Mutating a helical minibinder against a Bacillales peroxiredoxin

Target sequence: MKAPDFSLRDMFNSNKTRSLSDYKGKAVLLTFWVSWCPDCQRDLANKEQLYRAMQTDNLEVLMINVPGREHKNEAAEKYYQENKFSFPSLFDNGTEMYDAYRCMSVPSTFLLNKEHEIVERFNDKASFQQMVSRIGQVLSE

Starting binder: NNEDEREIERLLRRLQIYLDIFINIIEMIQDRIEESPEDDEENEAEIALQLRFARALLQAIIEVIRELRRKIRRYRRRRRRQQQ

Predicted structure:
């Protein structure tokens, strides 16, 4: 199933938007998150380790902050800046893409292949083994 | 046949990807120990997380090797039958 397309504002460059099509030909690990959620905080830290260990241009790691579920303005930017994550985050339009991806909770992670079909969905309970295994399958295709 | 060969090639590529990541994780752990020889809670927590990740990679590597053995045996059987 083709992933819903988007064109969303970059968290740290308000003049820049990123679209899913900007990553054509690359697999994408896409995560919806909010700053106050402990599960999201742990998930971001886990993905930082994954990202550093993978050292590949064939997988893009991309976050989408959900402002419609945030409690305070600017909390997401502050959290991201304080933790210096290596991958970008965008801002959803309220919950528009969150709803289009049919997320039921945060964090919600989607693995997209090079054709940007959703090949796997992970919630906060997915193990490292499940995530690594599916990523390896996608990257070796 | 050609599909069996492509499947084996895909599995070999996957194995290489996992091995490269595993080696990178080991180097990350070694670097962290060298940079912070004192035991503190944050350093120990990060090393523990990296070791869990390494364990996950090892399990994925083992599973790929098992699948490779099955695919190679199947390929050899089919090739022998075609040559008879």
């Amino acid at each position: 199933m083709k992933a819903p397309d988007f064109s969303l504002r970059d968290m740290f460059n308000s003049n820049k938007t990123r679209s899913l099509s900007d990553y054509k030909g690359k697999a994408v690990l896409l995560t919806f998150w909010v700053s106050w959620c402990p599960d999201c905080q742990r998930d971001l830290a886990n993905k930082e380790q994954l990202y550093r260990a993978m050292q590949t241009d064939n997988l893009e790691v991309l976050m989408i902050n959900v402002p419609g579920r945030e409690h305070k303005n600017e909390a997401a930017e502050k959290y991201y800046q304080e933790n210096k994550f290596s991958f970008p985050s965008l801002f959803d339009n309220g919950t528009e893409m969150y709803d289009a991806y049919r997320c039921m909770s945060v964090p919600s992670t989607f693995l997209l292949n090079k054709e940007h079909e959703i090949v796997e969905r992970f919630n906060d309970k997915a193990s490292f083994q499940q995530m690594v295994s599916r990523i390896g399958q996608v990257l070796s295709e | 046949n050609n599909e069996d060969e492509r499947e084996i090639e895909r599995l070999l590529r996957r194995l290489q990807i996992y091995l490269d990541i595993f080696i990178n994780i080991i180097e990350m752990i070694q670097d962290r120990i060298e940079e912070s020889p004192e035991d503190d809670e944050e350093n120990e927590a990060e090393i523990a997380l990296q070791l869990r990740f390494a364990r996950a990679l090892l399990q994925a590597i083992i599973e790929v090797i098992r699948e490779l053995r099955r695919k190679i045996r199947r390929y050899r059987r089919r090739r022998r039958r075609q040559q008879q």

The site on the peroxiredoxin spanned two helical stretches, one around Q49 to M54 and the other from F128 to S140. The binder laid two helices across it, helix 1 reaching from target S140 to A53 and helix 2 lying over target Q49, F128 and V132. All structures and outcomes here were computed, and none was measured. Each candidate carried mutations in the binder and was compared with the working design, the best one up to that point.

Versus the starting binder, R14T was predicted to be a much weaker binder. In helix 1, the arginine had lain along target G136, Q137 and S140 and hydrogen-bonded to S140. Threonine kept that bond but lost the packing, and binder L49 and L57 lost contacts too. The arginine's long side chain probably mattered as a packing surface.

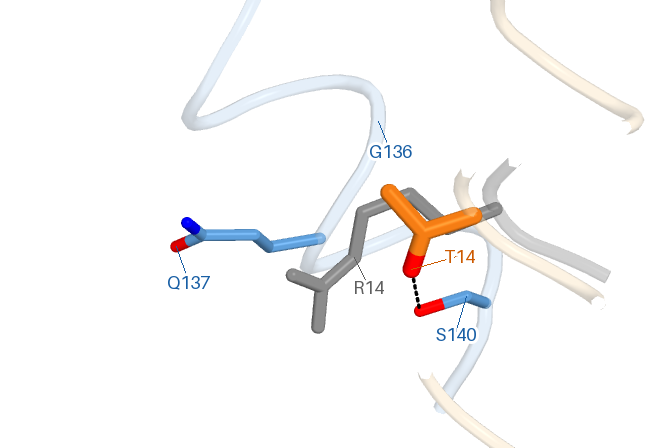
R14T beside target G136, Q137 and S140, with the old side chain gray, the new one orange and target residues blue. In every panel, a dashed line is a polar contact in that particular model; some don't hold up in repeat predictions, and the text doesn't count them.

N24I, also in helix 1, disfavored binding in the model. Asparagine had hydrogen-bonded to the backbone of target A53. Isoleucine packed against target A53 and Q55, but its side chain cannot form that bond, and binder Y18, L49 and A56 each lost a contact. The extra hydrophobic surface apparently did not compensate.

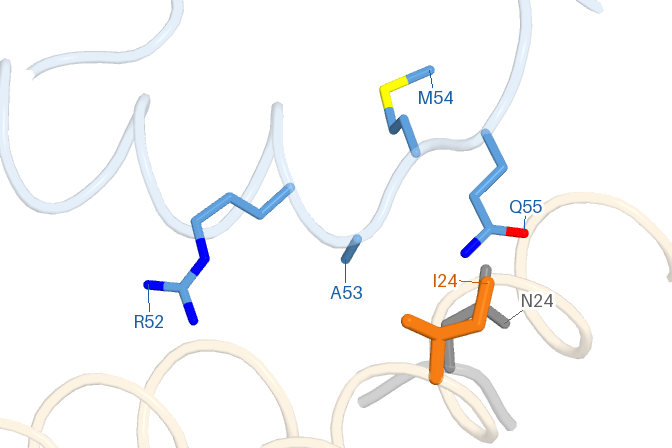
N24I with target R52, A53, M54 and Q55.

Carrying I17M, the modelled complex appeared less stable. This helix 1 residue went from touching target L139 and S140 to touching G136 and L139, while binder L57 came off target V132. Flexible methionine may have filled the spot less snugly than isoleucine.

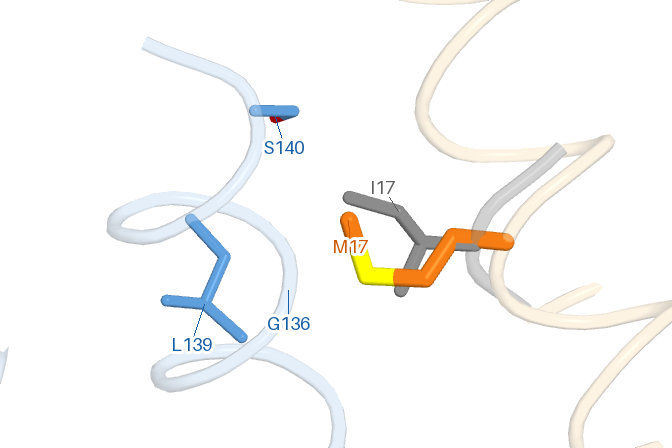
I17M with target G136, L139 and S140.

With R10M, the binder was expected to bind about as before. The arginine, early in helix 1, had only grazed target S140, whereas methionine packed against S140 and E141. Added contact at this edge seemed to be worth little, and the mutation was not kept.

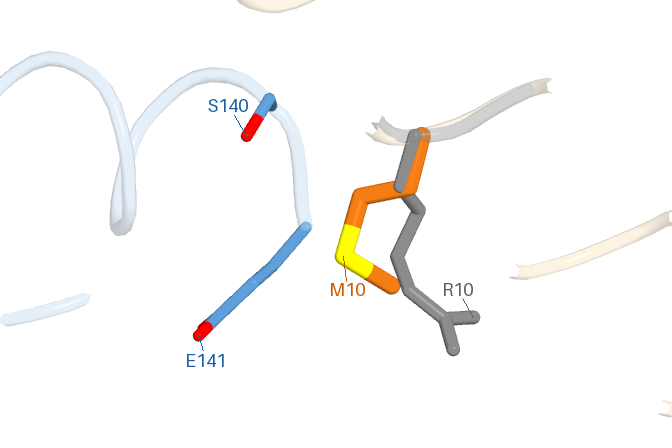
R10M with target S140 and E141.

Predicted binding after I17V, M28N and L57V together was reduced. In helix 1, V17 held target L139 but lost S140, and N28 only brushed target R52 and A53, where methionine had packed. In helix 2, V57 still reached target V132. Shorter side chains plausibly covered less surface, though no single mutation could be blamed.

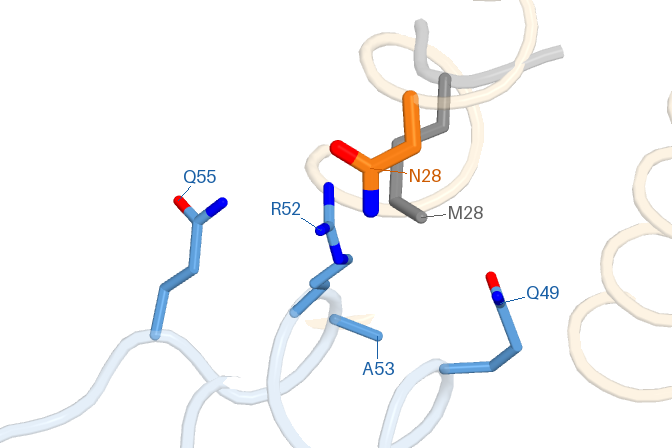
M28N with target Q49, R52, A53 and Q55.

The candidate with I21M, E46I and R52Q was probably a stronger binder than the starting design, according to the prediction. M21 in helix 1 touched target A53 and M54, as isoleucine had. In helix 2, I46 gave up a hydrogen bond to target Q49, and Q52 lost the arginine's faint contact with target F128. Binder Y18 gained packing on target S133 and binder L49 on target N46, while binder L57 loosened from target V132. These shifts did not clearly explain the gain, and all three mutations entered the working design together.

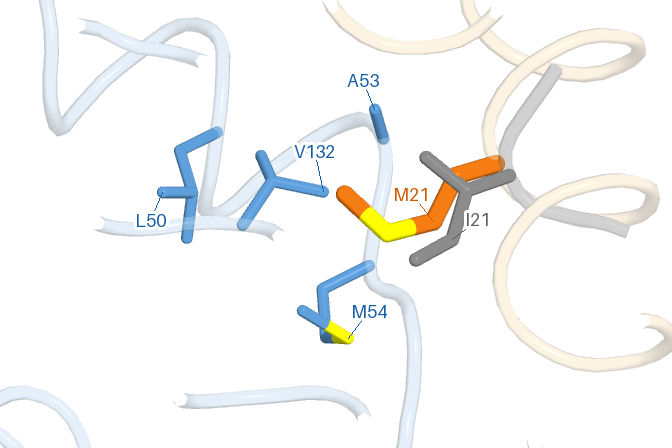
I21M with target L50, A53, M54 and V132.

Applied to the working design, L57Q and E63T in helix 2 strongly disfavored predicted binding. Leucine had sat just within reach of target V132, and glutamate had hydrogen-bonded to target Q129. The candidate could not be placed reliably on the target, so its new contacts were unknown. A polar group near valine, the lost bond, or both could have been responsible.

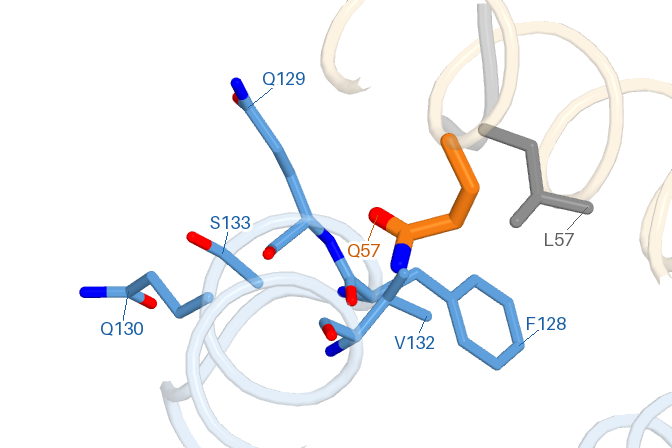
L57Q laid onto the earlier design's pose, with target F128, Q129, V132 and S133.

With Y18F in helix 1, the computed complex appeared more stable. Tyrosine had packed against target V132, S133 and G136 and hydrogen-bonded to the S133 backbone. Phenylalanine kept only V132 and G136. A hydroxyl must shed water to enter an interface, and this one's bond may not have repaid that cost. F18 was carried forward.

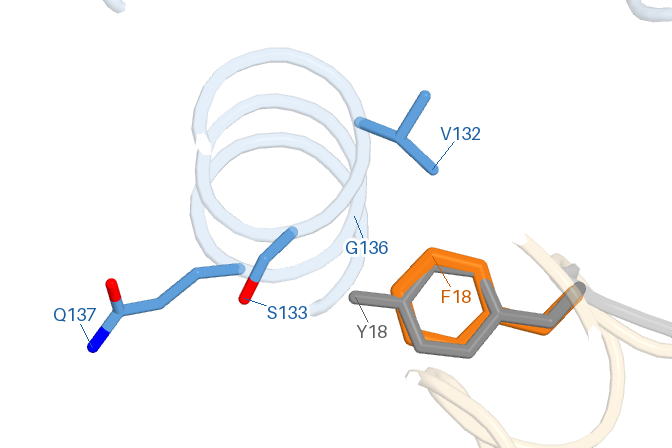
Y18F with target V132, S133, G136 and Q137.

Given L49Q in helix 2, the binder was predicted to engage the target much as before. Leucine had packed against target A45, N46 and Q49. Glutamine kept A45 and Q49 and hydrogen-bonded to N46. This fairly polar patch seemed to accept either chemistry, and leucine stayed.

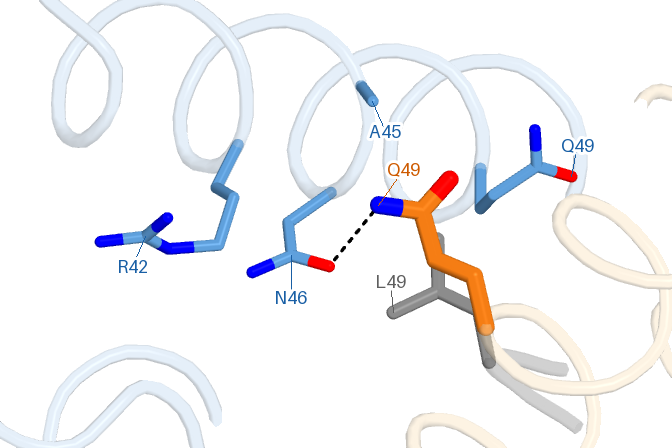
L49Q with target R42, A45, N46 and Q49.

After R14N and I17Q, predicted binding fell sharply. The original residues had together covered target G136, Q137, L139 and S140, and no trustworthy bound arrangement emerged without them. Shortening position 14 while putting an amide beside target L139 may have undone this part of helix 1's grip.

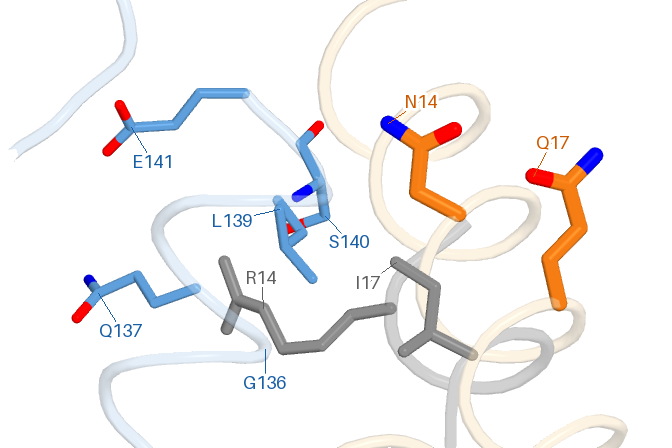
R14N and I17Q laid onto the earlier design's pose, with target G136, Q137, L139 and S140.

Versus the working design, the candidate with F18Y and M21D was computed to be far weaker. Binder F18 had rested on target V132 and G136, and binder M21 on target M54, but the new placement was too uncertain to read. Earlier designs had bound in the model with tyrosine at 18, so the likelier main cause was a charged aspartate facing a hydrophobic patch.

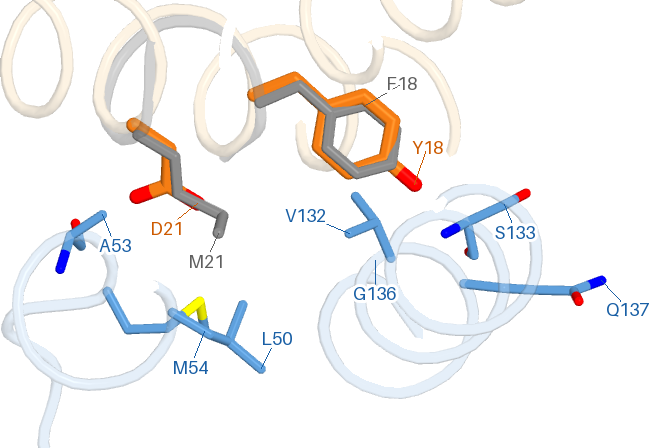
F18Y and M21D laid onto the earlier design's pose, with target A53, M54, V132 and G136.

I17F was roughly binding-neutral in the prediction. The ring reached target M54, I135, G136 and L139, and binder M21 and L57 gained contacts, but both position 17 and binder R14 stopped packing against target S140. The wider reach, which methionine had lacked, may have offset those losses. Isoleucine was retained.

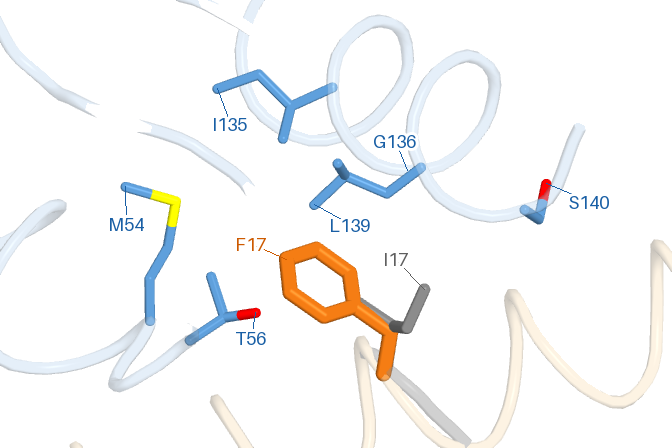
I17F with target M54, I135, G136, L139 and S140.

Carrying L49T, the modelled complex appeared more stable than the working design. Threonine kept target N46 and Q49 and exchanged A45 for F128. Binder Q52 also gained target F128, binder L57 regained V132, and binder F53 traded A53 for N46. Being smaller than leucine or glutamine, threonine may have let helix 2 settle differently. It joined the working design.

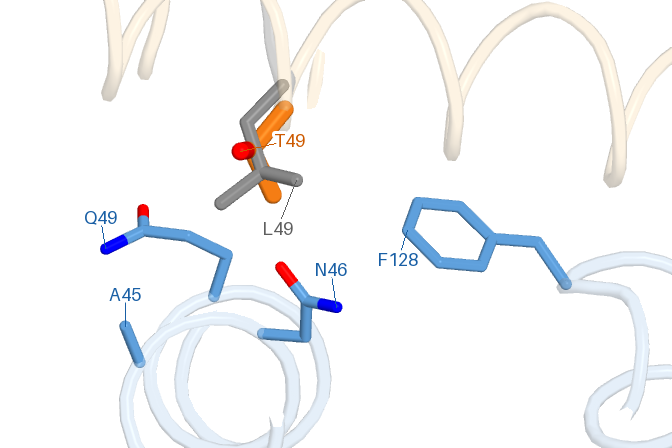
L49T with target A45, N46, Q49 and F128.

With R14N and Q52W, the binder was expected to bind far less readily. N14 still touched target G136 and S140 but lost Q137 and the hydrogen bond, although binder R10 picked up a bond to S140. In helix 2, W52 added target N46 to its F128 contact, while binder T49 lost its packing. The result fitted the earlier losses on shortening R14, but crowding by tryptophan could also have contributed.

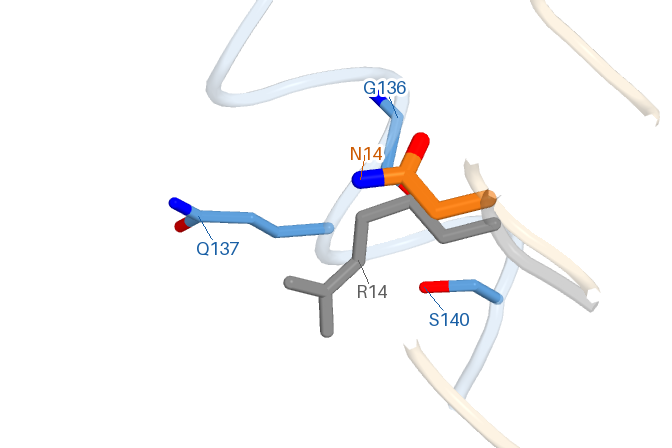
R14N with target G136, Q137 and S140.

Predicted binding after R10H, Q50H and Q59S was greatly reduced. H10 stayed marginal near target S140. In helix 2, H50 kept glutamine's packing and hydrogen bond with target Q49 and added a backbone bond, while S59 nearly lost target Q129. Binder I25, M28 and T49 each lost a contact. These scattered changes did not readily explain so large a drop.

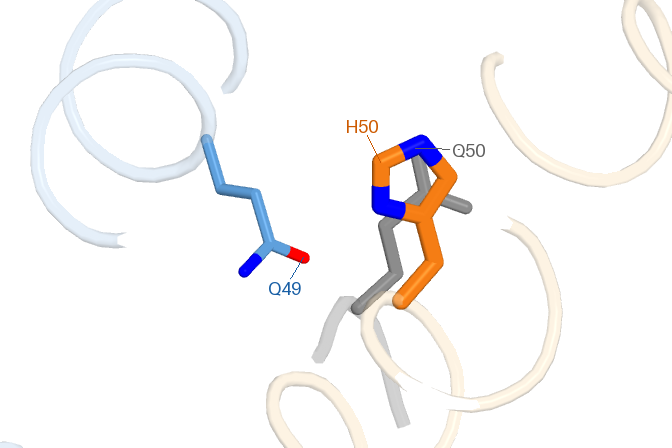
Q50H with target Q49.

Against the working design, the candidate with A56I and A60L was probably the stronger binder in the model. Both mutations enlarged alanines in helix 2. I56 kept target F128 and Q129, and L60 packed against target V132 and S133, which alanine had scarcely reached. Binder M21 regained target A53, although binder T49 lost its packing. The larger hydrophobic side chains likely filled spare room, and they were kept as a pair.

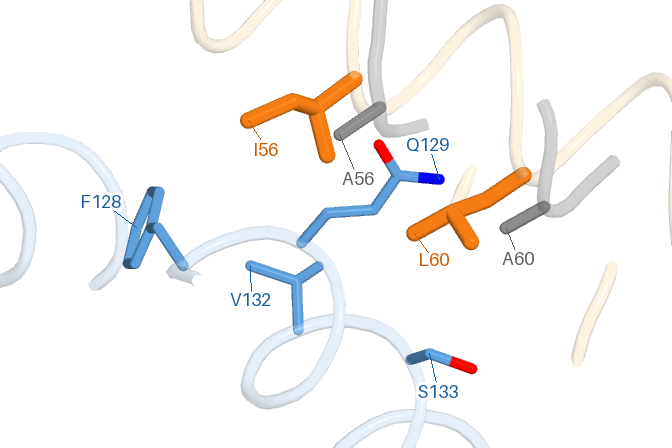
A56I and A60L with target F128, Q129, V132 and S133.

Applied to the working design, R10N and F18N disfavored predicted binding. Position 10 remained peripheral, but N18 made no lasting contact where the ring had covered target V132 and G136, and binder R14 lost its hydrogen bond to target S140. Losing the ring was the more plausible cause, though it was not tested alone.

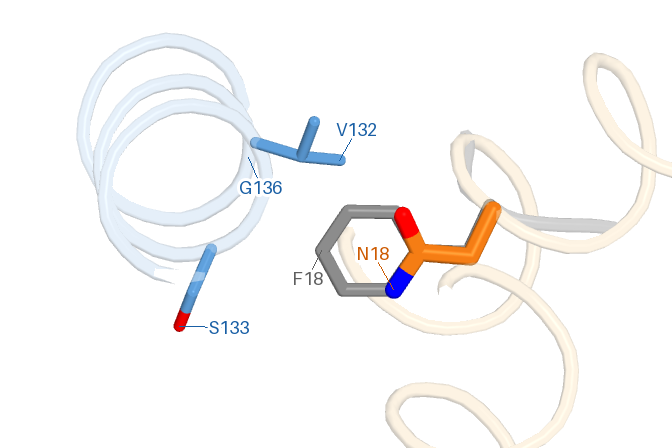
F18N with target V132, S133 and G136.

The best design overall carried Y18F, I21M, E46I, L49T, R52Q, A56I and A60L. It was predicted to bind far better than the starting binder, with a confidently modelled interface.

Best design: NNEDEREIERLLRRLQIFLDMFINIIEMIQDRIEESPEDDEENEAIIATQLQFARILLQLIIEVIRELRRKIRRYRRRRRRQQQ

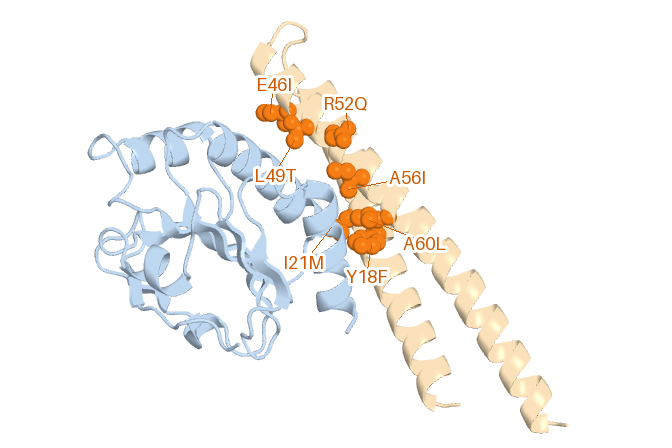
The whole final complex, with the target pale blue, the binder pale orange and side chains that differ from the start as orange spheres.

For this target, the predictions favored a hydrophobic center with a few polar anchors. On binder helix 1, that meant phenylalanine at 18 over target V132 and G136, isoleucine or phenylalanine at 17 against target L139, and methionines at 21 and 28 around target A53. Long R14 along target G136 to S140 was favored, as was N24 bonding to the target A53 backbone. On helix 2, the preferred arrangement had small T49, plus I56 and L60 covering target F128 to S133. Binder F53, spanning both target stretches, and R13, bonded to the target S140 backbone, were never varied, and Q50 held its bond to target Q49.

The predictions argued against shortening R14, replacing N24 with a hydrophobic residue, or putting methionine at 17. Polar or charged residues at binder positions 17, 18, 21, 28 and 57 also looked unfavorable, though that evidence mostly came from combined mutations. Extra contacts or hydrogen bonds alone were a poor guide to predicted binding.